# Side-chain swaps in a nanobody against a Mesorhizobium DUF982 protein

The target is a DUF982 domain-containing protein from an unclassified Mesorhizobium, and the sequence used may be a single domain of it. Its binding site is mostly helical, with a short stretch of loop, and combines hydrophobic side chains with a histidine and several charged residues.

Target sequence: MATHWFVPPVFVKSETGVRHGCNNARAALEQLKTWTRRGPRWHKAVTLCLSDLEGDPIDPQVVRKAFEAAAKEAKMYLSPE

Starting nanobody (VHH, 120 residues): EVQLVESGGGVVQPGRSLRLSCAASGFDFDLYTMHWVRQAPGKGLEWIGNIDLQGITSYNPSLKSLVTISRDDSTNTLYLQMNSLRAEDTAIYYCARSYISNLWKSKSYWGKGTLVTVSS

Predicted starting complex, target first:
Amino acid sequence: MATHWFVPPVFVKSETGVRHGCNNARAALEQLKTWTRRGPRWHKAVTLCLSDLEGDPIDPQVVRKAFEAAAKEAKMYLSPE
Amino acid sequence: EVQLVESGGGVVQPGRSLRLSCAASGFDFDLYTMHWVRQAPGKGLEWIGNIDLQGITSYNPSLKSLVTISRDDSTNTLYLQMNSLRAEDTAIYYCARSYISNLWKSKSYWGKGTLVTVSS
Repeated sequence: MATHWFVPPVFVKSETGVRHGCNNARAALEQLKTWTRRGPRWHKAVTLCLSDLEGDPIDPQVVRKAFEAAAKEAKMYLSPE
Repeated sequence: EVQLVESGGGVVQPGRSLRLSCAASGFDFDLYTMHWVRQAPGKGLEWIGNIDLQGITSYNPSLKSLVTISRDDSTNTLYLQMNSLRAEDTAIYYCARSYISNLWKSKSYWGKGTLVTVSS
């Protein structure tokens, strides 16, 4: 179980429009792997999530920023309000 | 439950080409960097190259002109194409998975290998 969380969460949409709040690398990775738009920001976010989960923990804000950038690149990002 | 199974090895004559396959299961194949490594009899491990999750390849400079790595994310399969095989290419060929590009600096999973013997 991951003990690191993003503050604030990053909100993204599913392909059916459902809003998801992602506050950790595991949740972020579960969203990232479903996306078809996979540019450089997606690559960086996946690598950081896997590094955090399988290697040494990474500062959650570093992972959060990468995930947010990937969401914007993929057009999945939703503003918090 | 991560499994990597190499195939396509066997006895082949010098000058021939050979394509090895690595079937992956138990993980999200398209999220990882995949590598080929070989070990000739009595020698250490020799990294051949890798292919990242965007399909960009990197190769051991000494082997660069002889090999091509590709992946098919729809079938979870990694490939190694070897051309103009020589006796010194006789080795056990392994596939391996890593979450970063440097295989030696991250947790990695390895197959059991497939033997290629280049013999006249």

All structures and outcomes here come from computation, not from experiment. Residues are numbered sequentially along each chain, not by an antibody scheme.

In the starting model, all three of the binder's complementarity-determining regions (CDRs) reach the target. Binder Asp28, Asp30 and Arg97 form salt bridges with target Lys33, Arg38 and Glu54, respectively. Each candidate is made from the running best, initially the starting design, and is compared with it.

## The contacts around target Trp42 and Leu50

Leu53→Phe/Gln54→His, applied to the binder's CDR2, yields a far looser predicted binder. In the running best, Leu53 rests against target Trp42, His43 and Val46, while Gln54 hydrogen-bonds to His43. The candidate has no reliable bound arrangement. Two rigid rings may be hard to fit here, but their effects cannot be separated.

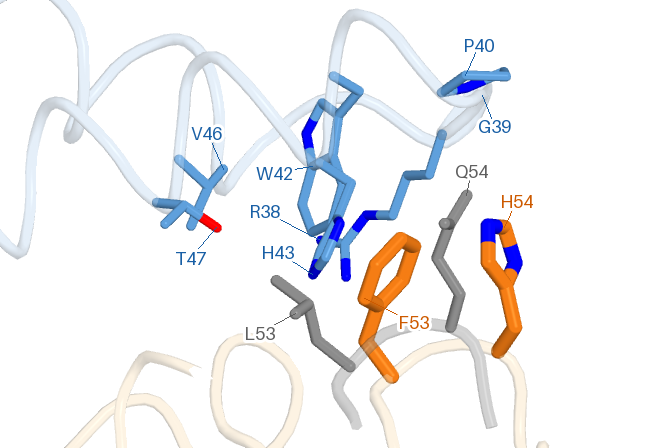
Leu53→Phe/Gln54→His is shown near target Trp42, His43 and Val46, with old side chains in gray, new ones in orange and target residues in blue. Here and below, any dashes link polar atoms that lie close in one sampled model; some don't hold up in repeat predictions, and the text doesn't count them.

The computed binding outcome for Leu31→Lys in CDR1 is a large loss. Binder Leu31 nestles among target Leu29, Lys33, Trp42 and Val46, whereas the lysine candidate cannot be placed with confidence. A likely cause is the cost of burying a positive charge among hydrophobic groups and beside another lysine.

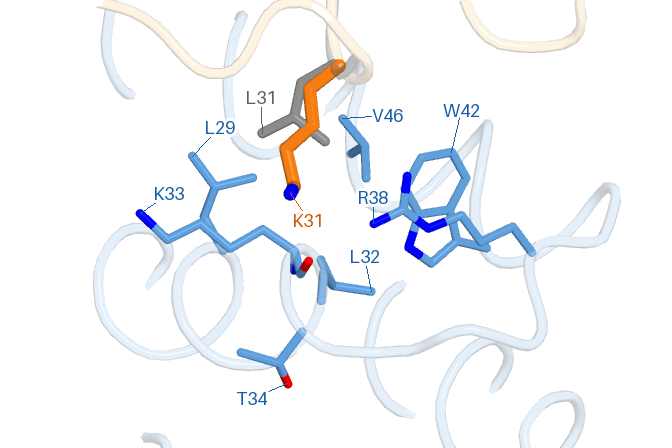
Leu31→Lys is laid onto the earlier pose, near target Leu29, Lys33, Trp42 and Val46.

Gln54→Phe/Tyr99→Phe is expected to impair binding severely. Binder Gln54 makes a hydrogen bond to target His43, and Tyr99 in CDR3 lies along target Leu50, Ser51 and Glu54. Each swap removes a polar group, but without a dependable model of the new complex, neither can be singled out.

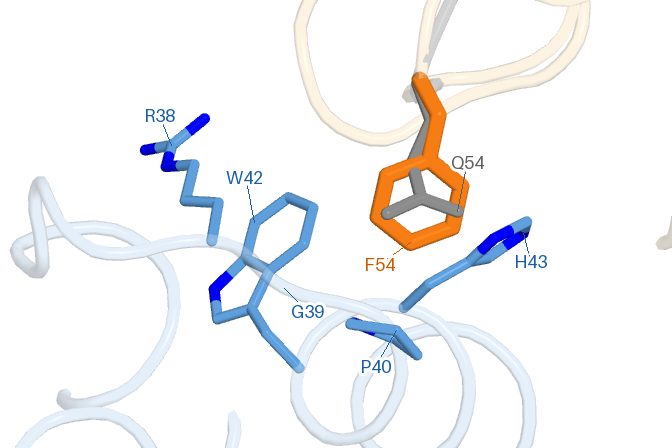
Gln54→Phe is overlaid on the earlier pose, beside target Arg38, Trp42 and His43.

Tyr99→Arg yields a much looser binder in the prediction. The ring's packing against target Leu50, Ser51 and Glu54 gives way to an uncertain placement. Arginine could in principle pair with Glu54, but a flexible, charged chain is probably a poor cover for Leu50.

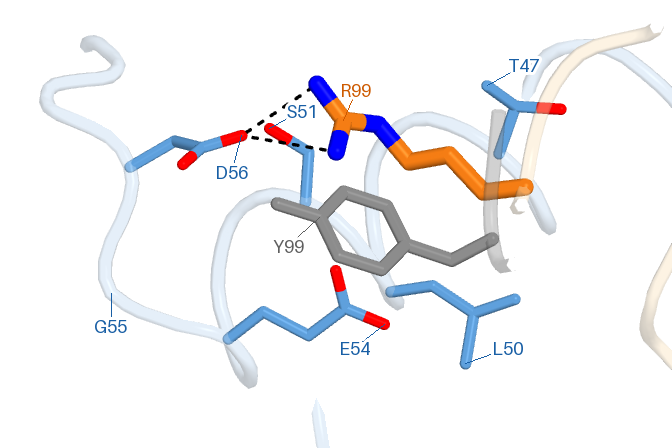
Tyr99→Arg appears with target Leu50, Ser51, Glu54 and Asp56.

For Leu31→Gln, the modelled outcome against the running best is a large loss. No well-defined contacts replace those of the leucine around target Trp42 and Val46. Glutamine is neutral and not much larger than leucine, which suggests that polarity is unwelcome here even without a charge.

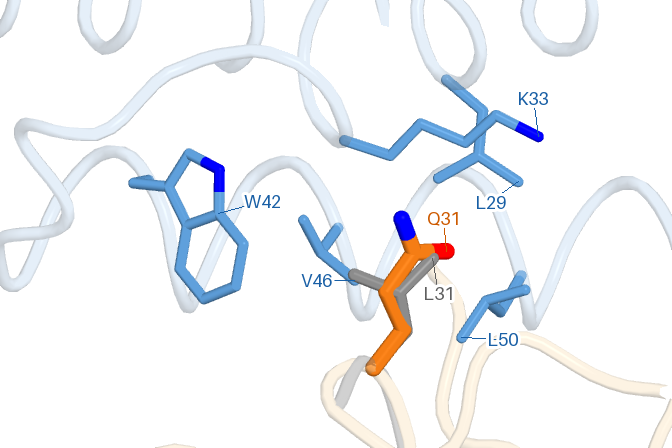
Leu31→Gln is placed on the earlier pose, among target Leu29, Lys33, Trp42 and Val46.

Leu31→His/Tyr32→Glu is predicted to weaken binding greatly. Binder Tyr32, which follows Leu31 in CDR1, leans on target Leu50 and Glu54 and hydrogen-bonds to the latter. The candidate's position on the target is unresolved. Glutamate may repel Glu54, and histidine may be too polar for the leucine's niche.

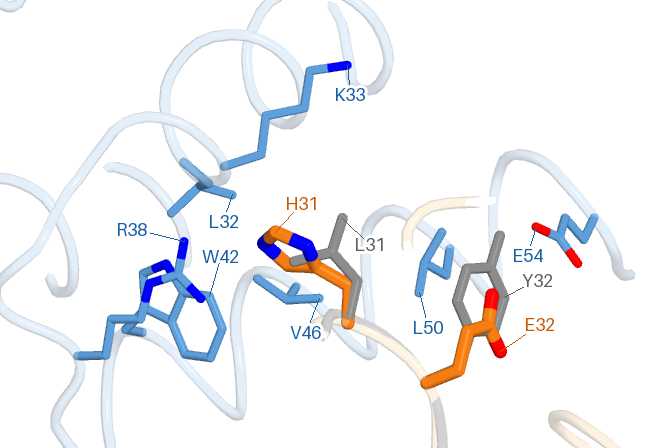
Leu31→His/Tyr32→Glu is laid onto the earlier pose, facing target Trp42, Val46, Leu50 and Glu54.

Tyr32→Phe/Tyr99→Phe gives a far looser computed binder, with no trustworthy bound geometry. Both binder tyrosines contact target Leu50 and Glu54, and the swaps remove only their hydroxyls. Losing the hydrogen bond from Tyr32 to Glu54 plausibly contributes, although this pair does not isolate it.

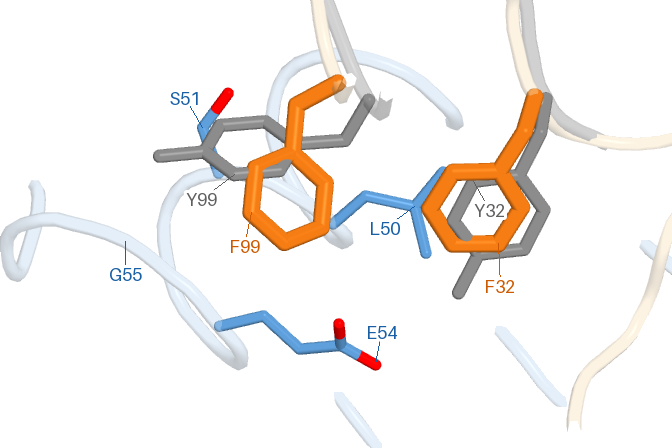
Tyr32→Phe/Tyr99→Phe is drawn with target Leu50, Ser51 and Glu54.

The predicted outcome for Asp30→Gln/Leu31→Thr is a heavy loss, and the new contacts cannot be determined. Glutamine lacks the charge for binder Asp30's salt bridge to target Arg38. Threonine, shorter and more polar than leucine, would presumably fill less of the space by target Trp42 and Val46.

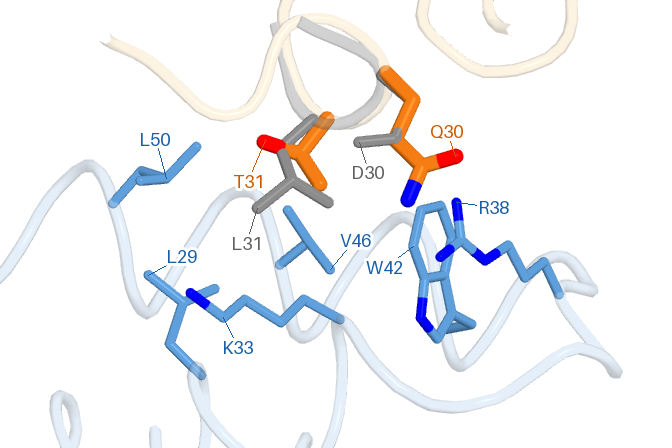
Asp30→Gln/Leu31→Thr is overlaid on the earlier pose, near target Lys33, Arg38, Trp42 and Val46.

Leu31→Trp is expected to impair binding sharply. The leucine's fit among target Leu29, Lys33, Trp42 and Val46 has no convincing counterpart in this candidate. Since tryptophan is largely hydrophobic but much bulkier, the niche appears to select for size and shape as well.

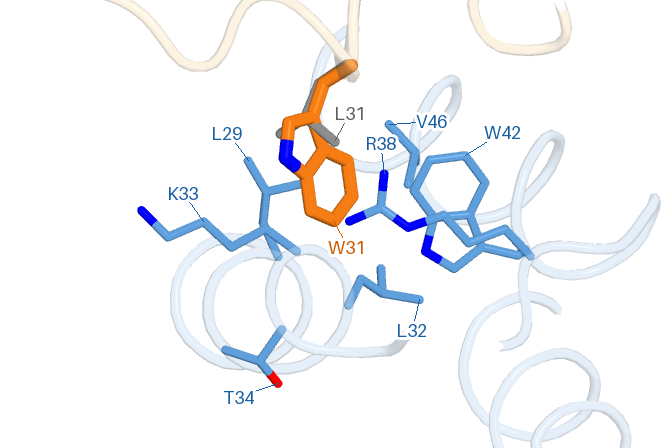
Leu31→Trp is set on the earlier pose, among target Leu29, Lys33, Trp42 and Val46.

Asp30→Asn/Gln54→Phe yields a much weaker predicted binder that finds no settled position. Asparagine keeps the shape of aspartate but not its charge pairing with target Arg38, and phenylalanine cannot reproduce glutamine's hydrogen bond to target His43. Both candidates that neutralize binder Asp30 fare badly, though each carries a second swap.

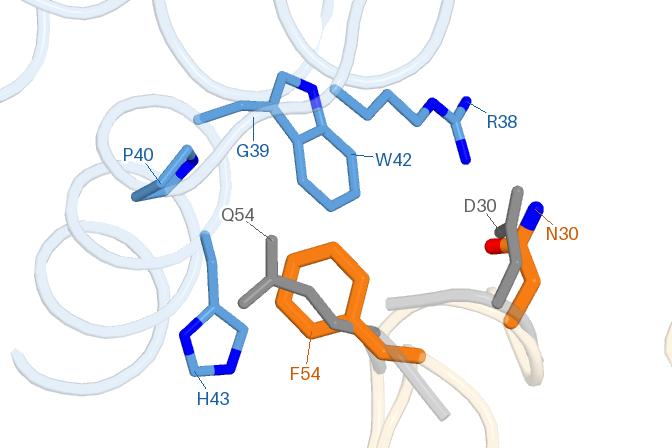
Asp30→Asn/Gln54→Phe is shown beside target Arg38, Gly39, Trp42 and His43.

With Leu53→Phe/Tyr99→Phe, the computed binding outcome is a large loss. The original residues cover separate patches, binder Leu53 at target Trp42, His43 and Val46, and binder Tyr99 around target Leu50. The new complex is too uncertain to show what happens at either.

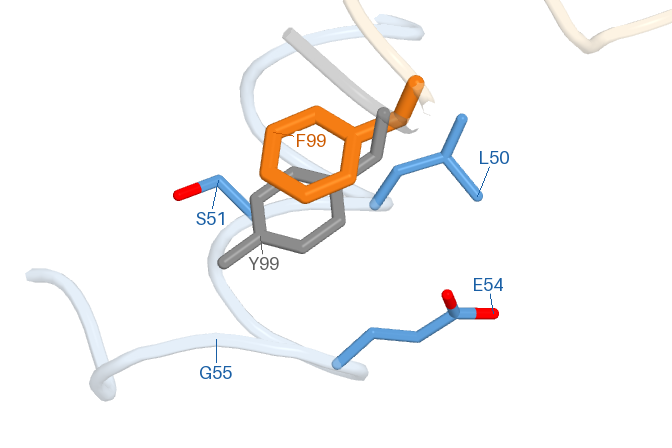
The Tyr99→Phe swap of this pair appears with target Leu50, Ser51 and Glu54.

## The helix end at target Leu50 and Glu54

Tyr99→Phe alone is predicted to impair binding. Phenylalanine touches the same target residues as tyrosine, Leu50, Ser51 and Glu54, so the contacts do not explain the drop. The loss is milder than in the three pairs containing this swap, which suggests that Gln54→Phe, Tyr32→Phe and Leu53→Phe each add a cost in that setting.

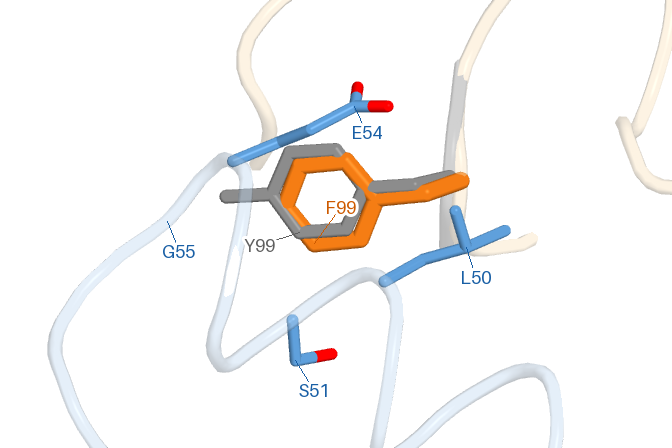
Tyr99→Phe is drawn against target Leu50, Ser51, Glu54 and Gly55.

Tyr32→Leu, applied to the binder's CDR1, yields a far looser modelled binder with no reliable placement. Leucine is hydrophobic enough to suit target Leu50, but it has neither the ring's reach nor a hydroxyl for target Glu54. Hydrophobicity alone seems insufficient at this position.

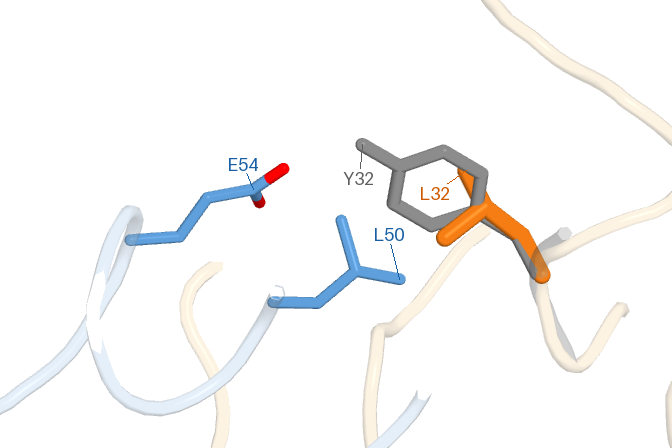
Tyr32→Leu is laid onto the earlier pose, next to target Leu50 and Glu54.

The predicted outcome for Asp52→Leu/Tyr99→Arg, relative to the running best, is a loss. Binder Asp52 in CDR2 originally touches target His43, while Tyr99 covers target Leu50. The decline is smaller than with Tyr99→Arg alone, so the leucine may compensate in part, but the bound geometry is too doubtful to show how.

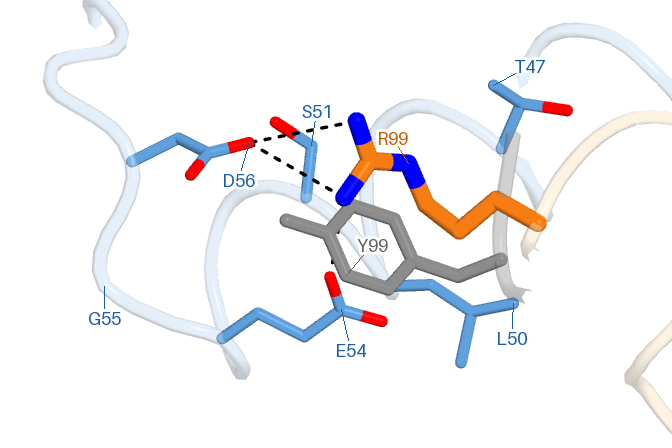
The Tyr99→Arg swap of this pair is shown near target Thr47, Leu50 and Glu54.

Tyr99→Lys is computed to weaken binding greatly, and no dependable contacts succeed the tyrosine's packing. As with arginine, the nearby target Glu54 apparently does not make up for placing a charge over target Leu50. One possible reason is that Glu54 already has a partner in binder Arg97.

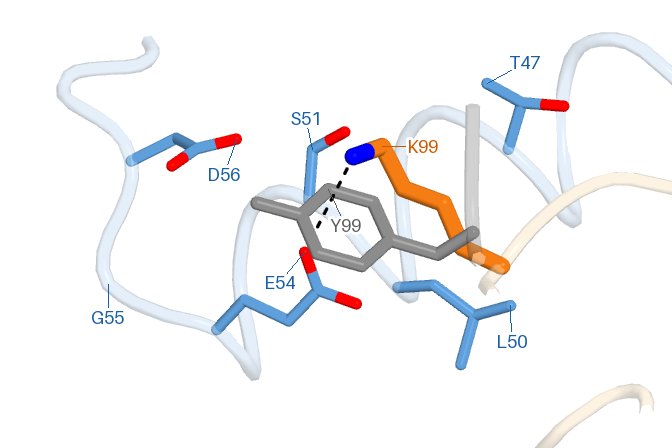
Tyr99→Lys appears beside target Leu50, Ser51, Glu54 and Asp56.

Tyr99→Gly/Ile100→Leu produces a much looser predicted binder whose position is ill defined. Binder Ile100 only grazes target Thr47 and Ser51, whereas Tyr99 lies against target Leu50, Ser51 and Glu54. Glycine removes that side chain and may make CDR3 more flexible, though the two swaps are not tested apart.

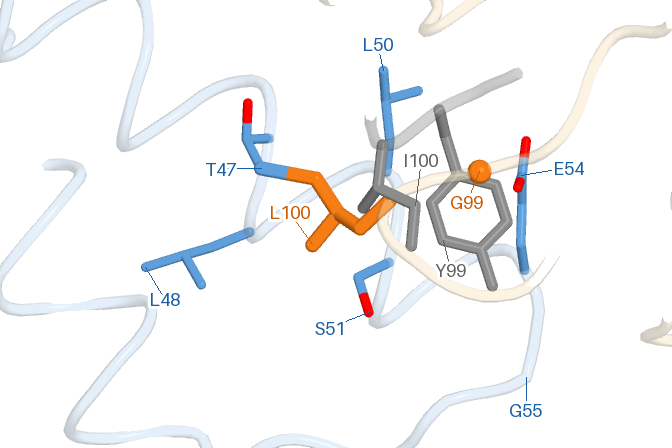
Tyr99→Gly/Ile100→Leu is drawn with target Thr47, Leu50, Ser51 and Glu54.

For Tyr32→Val, the modelled binding outcome is a large loss, and no credible complex emerges. Short, branched valine cannot hydrogen-bond to target Glu54 through its side chain and probably falls short of target Leu50. Every replacement tried for binder Tyr32 lacks its hydroxyl, consistent with a role for that bond.

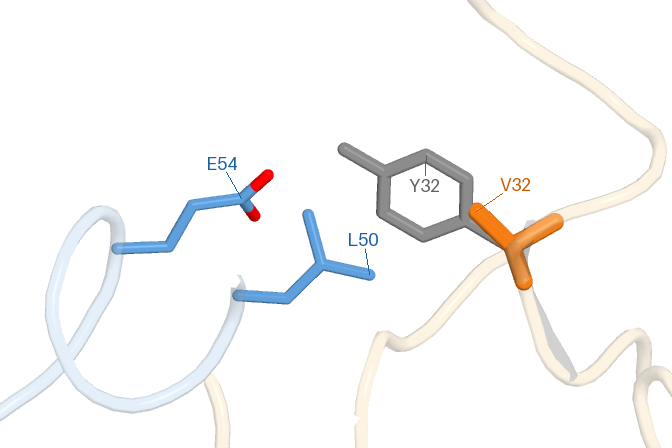
Tyr32→Val is overlaid on the earlier pose, by target Leu50 and Glu54.

## Target His43 and the adjoining loop

Gln54→Leu/Tyr99→Ile is predicted to improve binding. Binder Leu54 gives up glutamine's hydrogen bond to target His43 but still rests against that residue, and it now also meets target Arg38, Gly39 and Trp42. Binder Ile99 keeps contact with target Leu50 and Glu54 while exchanging Ser51 for Thr47.

The wider nonpolar contact at position 54 may outweigh the lost hydrogen bond, since an exposed bond must compete with water. Isoleucine, meanwhile, offers a compact, uncharged cover for target Leu50. Neither swap is tested alone, so the gain belongs to the pair, and both carry forward in the new running best.

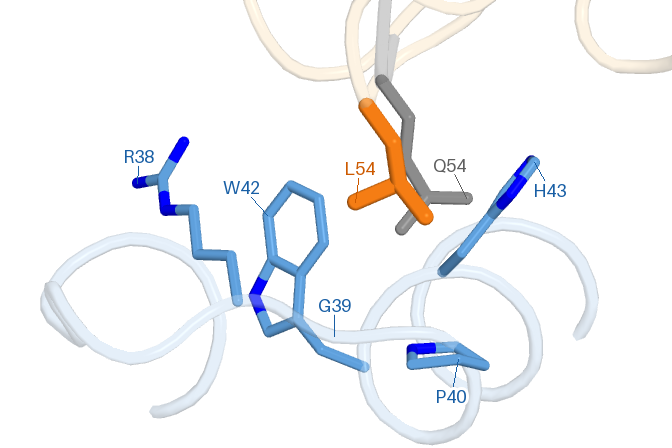
Gln54→Leu is shown with target Arg38, Gly39, Trp42 and His43.

Thr33→Tyr, applied to this running best, yields a tighter predicted binder. Binder Thr33 in CDR1 has no persistent contact with the target, whereas tyrosine both lies against target His43 and hydrogen-bonds to it. Its greater length probably turns an idle position into a useful one, and it supplies a polar partner that His43 lost with the glutamine. Binder Ile99 no longer touches target Thr47, but the net result is favorable and the swap is kept.

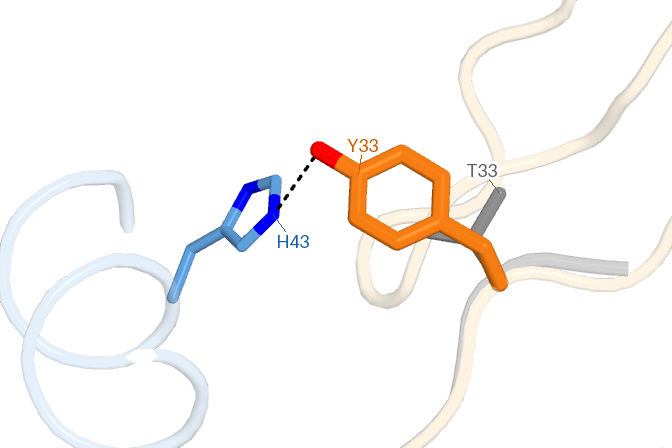
Thr33→Tyr is drawn next to target His43.

## The interface as a whole

The best design overall carries Thr33→Tyr/Gln54→Leu/Tyr99→Ile. It ranks far above the start in the predictions, and its interface is modelled with moderate confidence.

Final sequence: EVQLVESGGGVVQPGRSLRLSCAASGFDFDLYYMHWVRQAPGKGLEWIGNIDLLGITSYNPSLKSLVTISRDDSTNTLYLQMNSLRAEDTAIYYCARSIISNLWKSKSYWGKGTLVTVSS

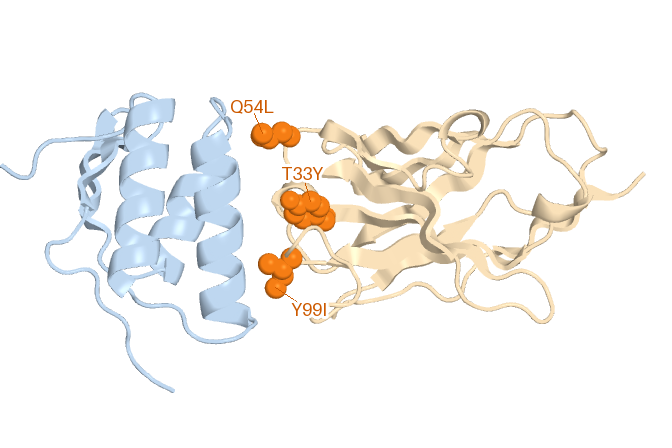
The final complex is shown with the target in pale blue, the binder in pale orange and the side chains that differ from the start as orange spheres.

The predictions favor medium-sized aliphatic side chains over the target's hydrophobic surface. Binder Leu31 sits against target Lys33, Trp42 and Val46, and binder Leu53 against target Trp42, His43 and Val46. Binder Leu54 and Ile99, favored as a pair, extend that cover to the target's Arg38–Gly39 loop and Leu50, respectively. Tyrosines suit binder positions 32 and 33, where they combine packing with hydrogen bonds to target Glu54 and His43. Binder Asp28, Asp30 and Arg97 retain their salt bridges, although no candidate isolates their value.

The predictions disfavor polar, charged or oversized residues at binder position 31, any of the tested substitutes for Tyr32, and a positive charge or phenylalanine at 99. On the weaker evidence of paired swaps, they also argue against rings at 53 and 54, glycine at 99 and removing the charge at 30.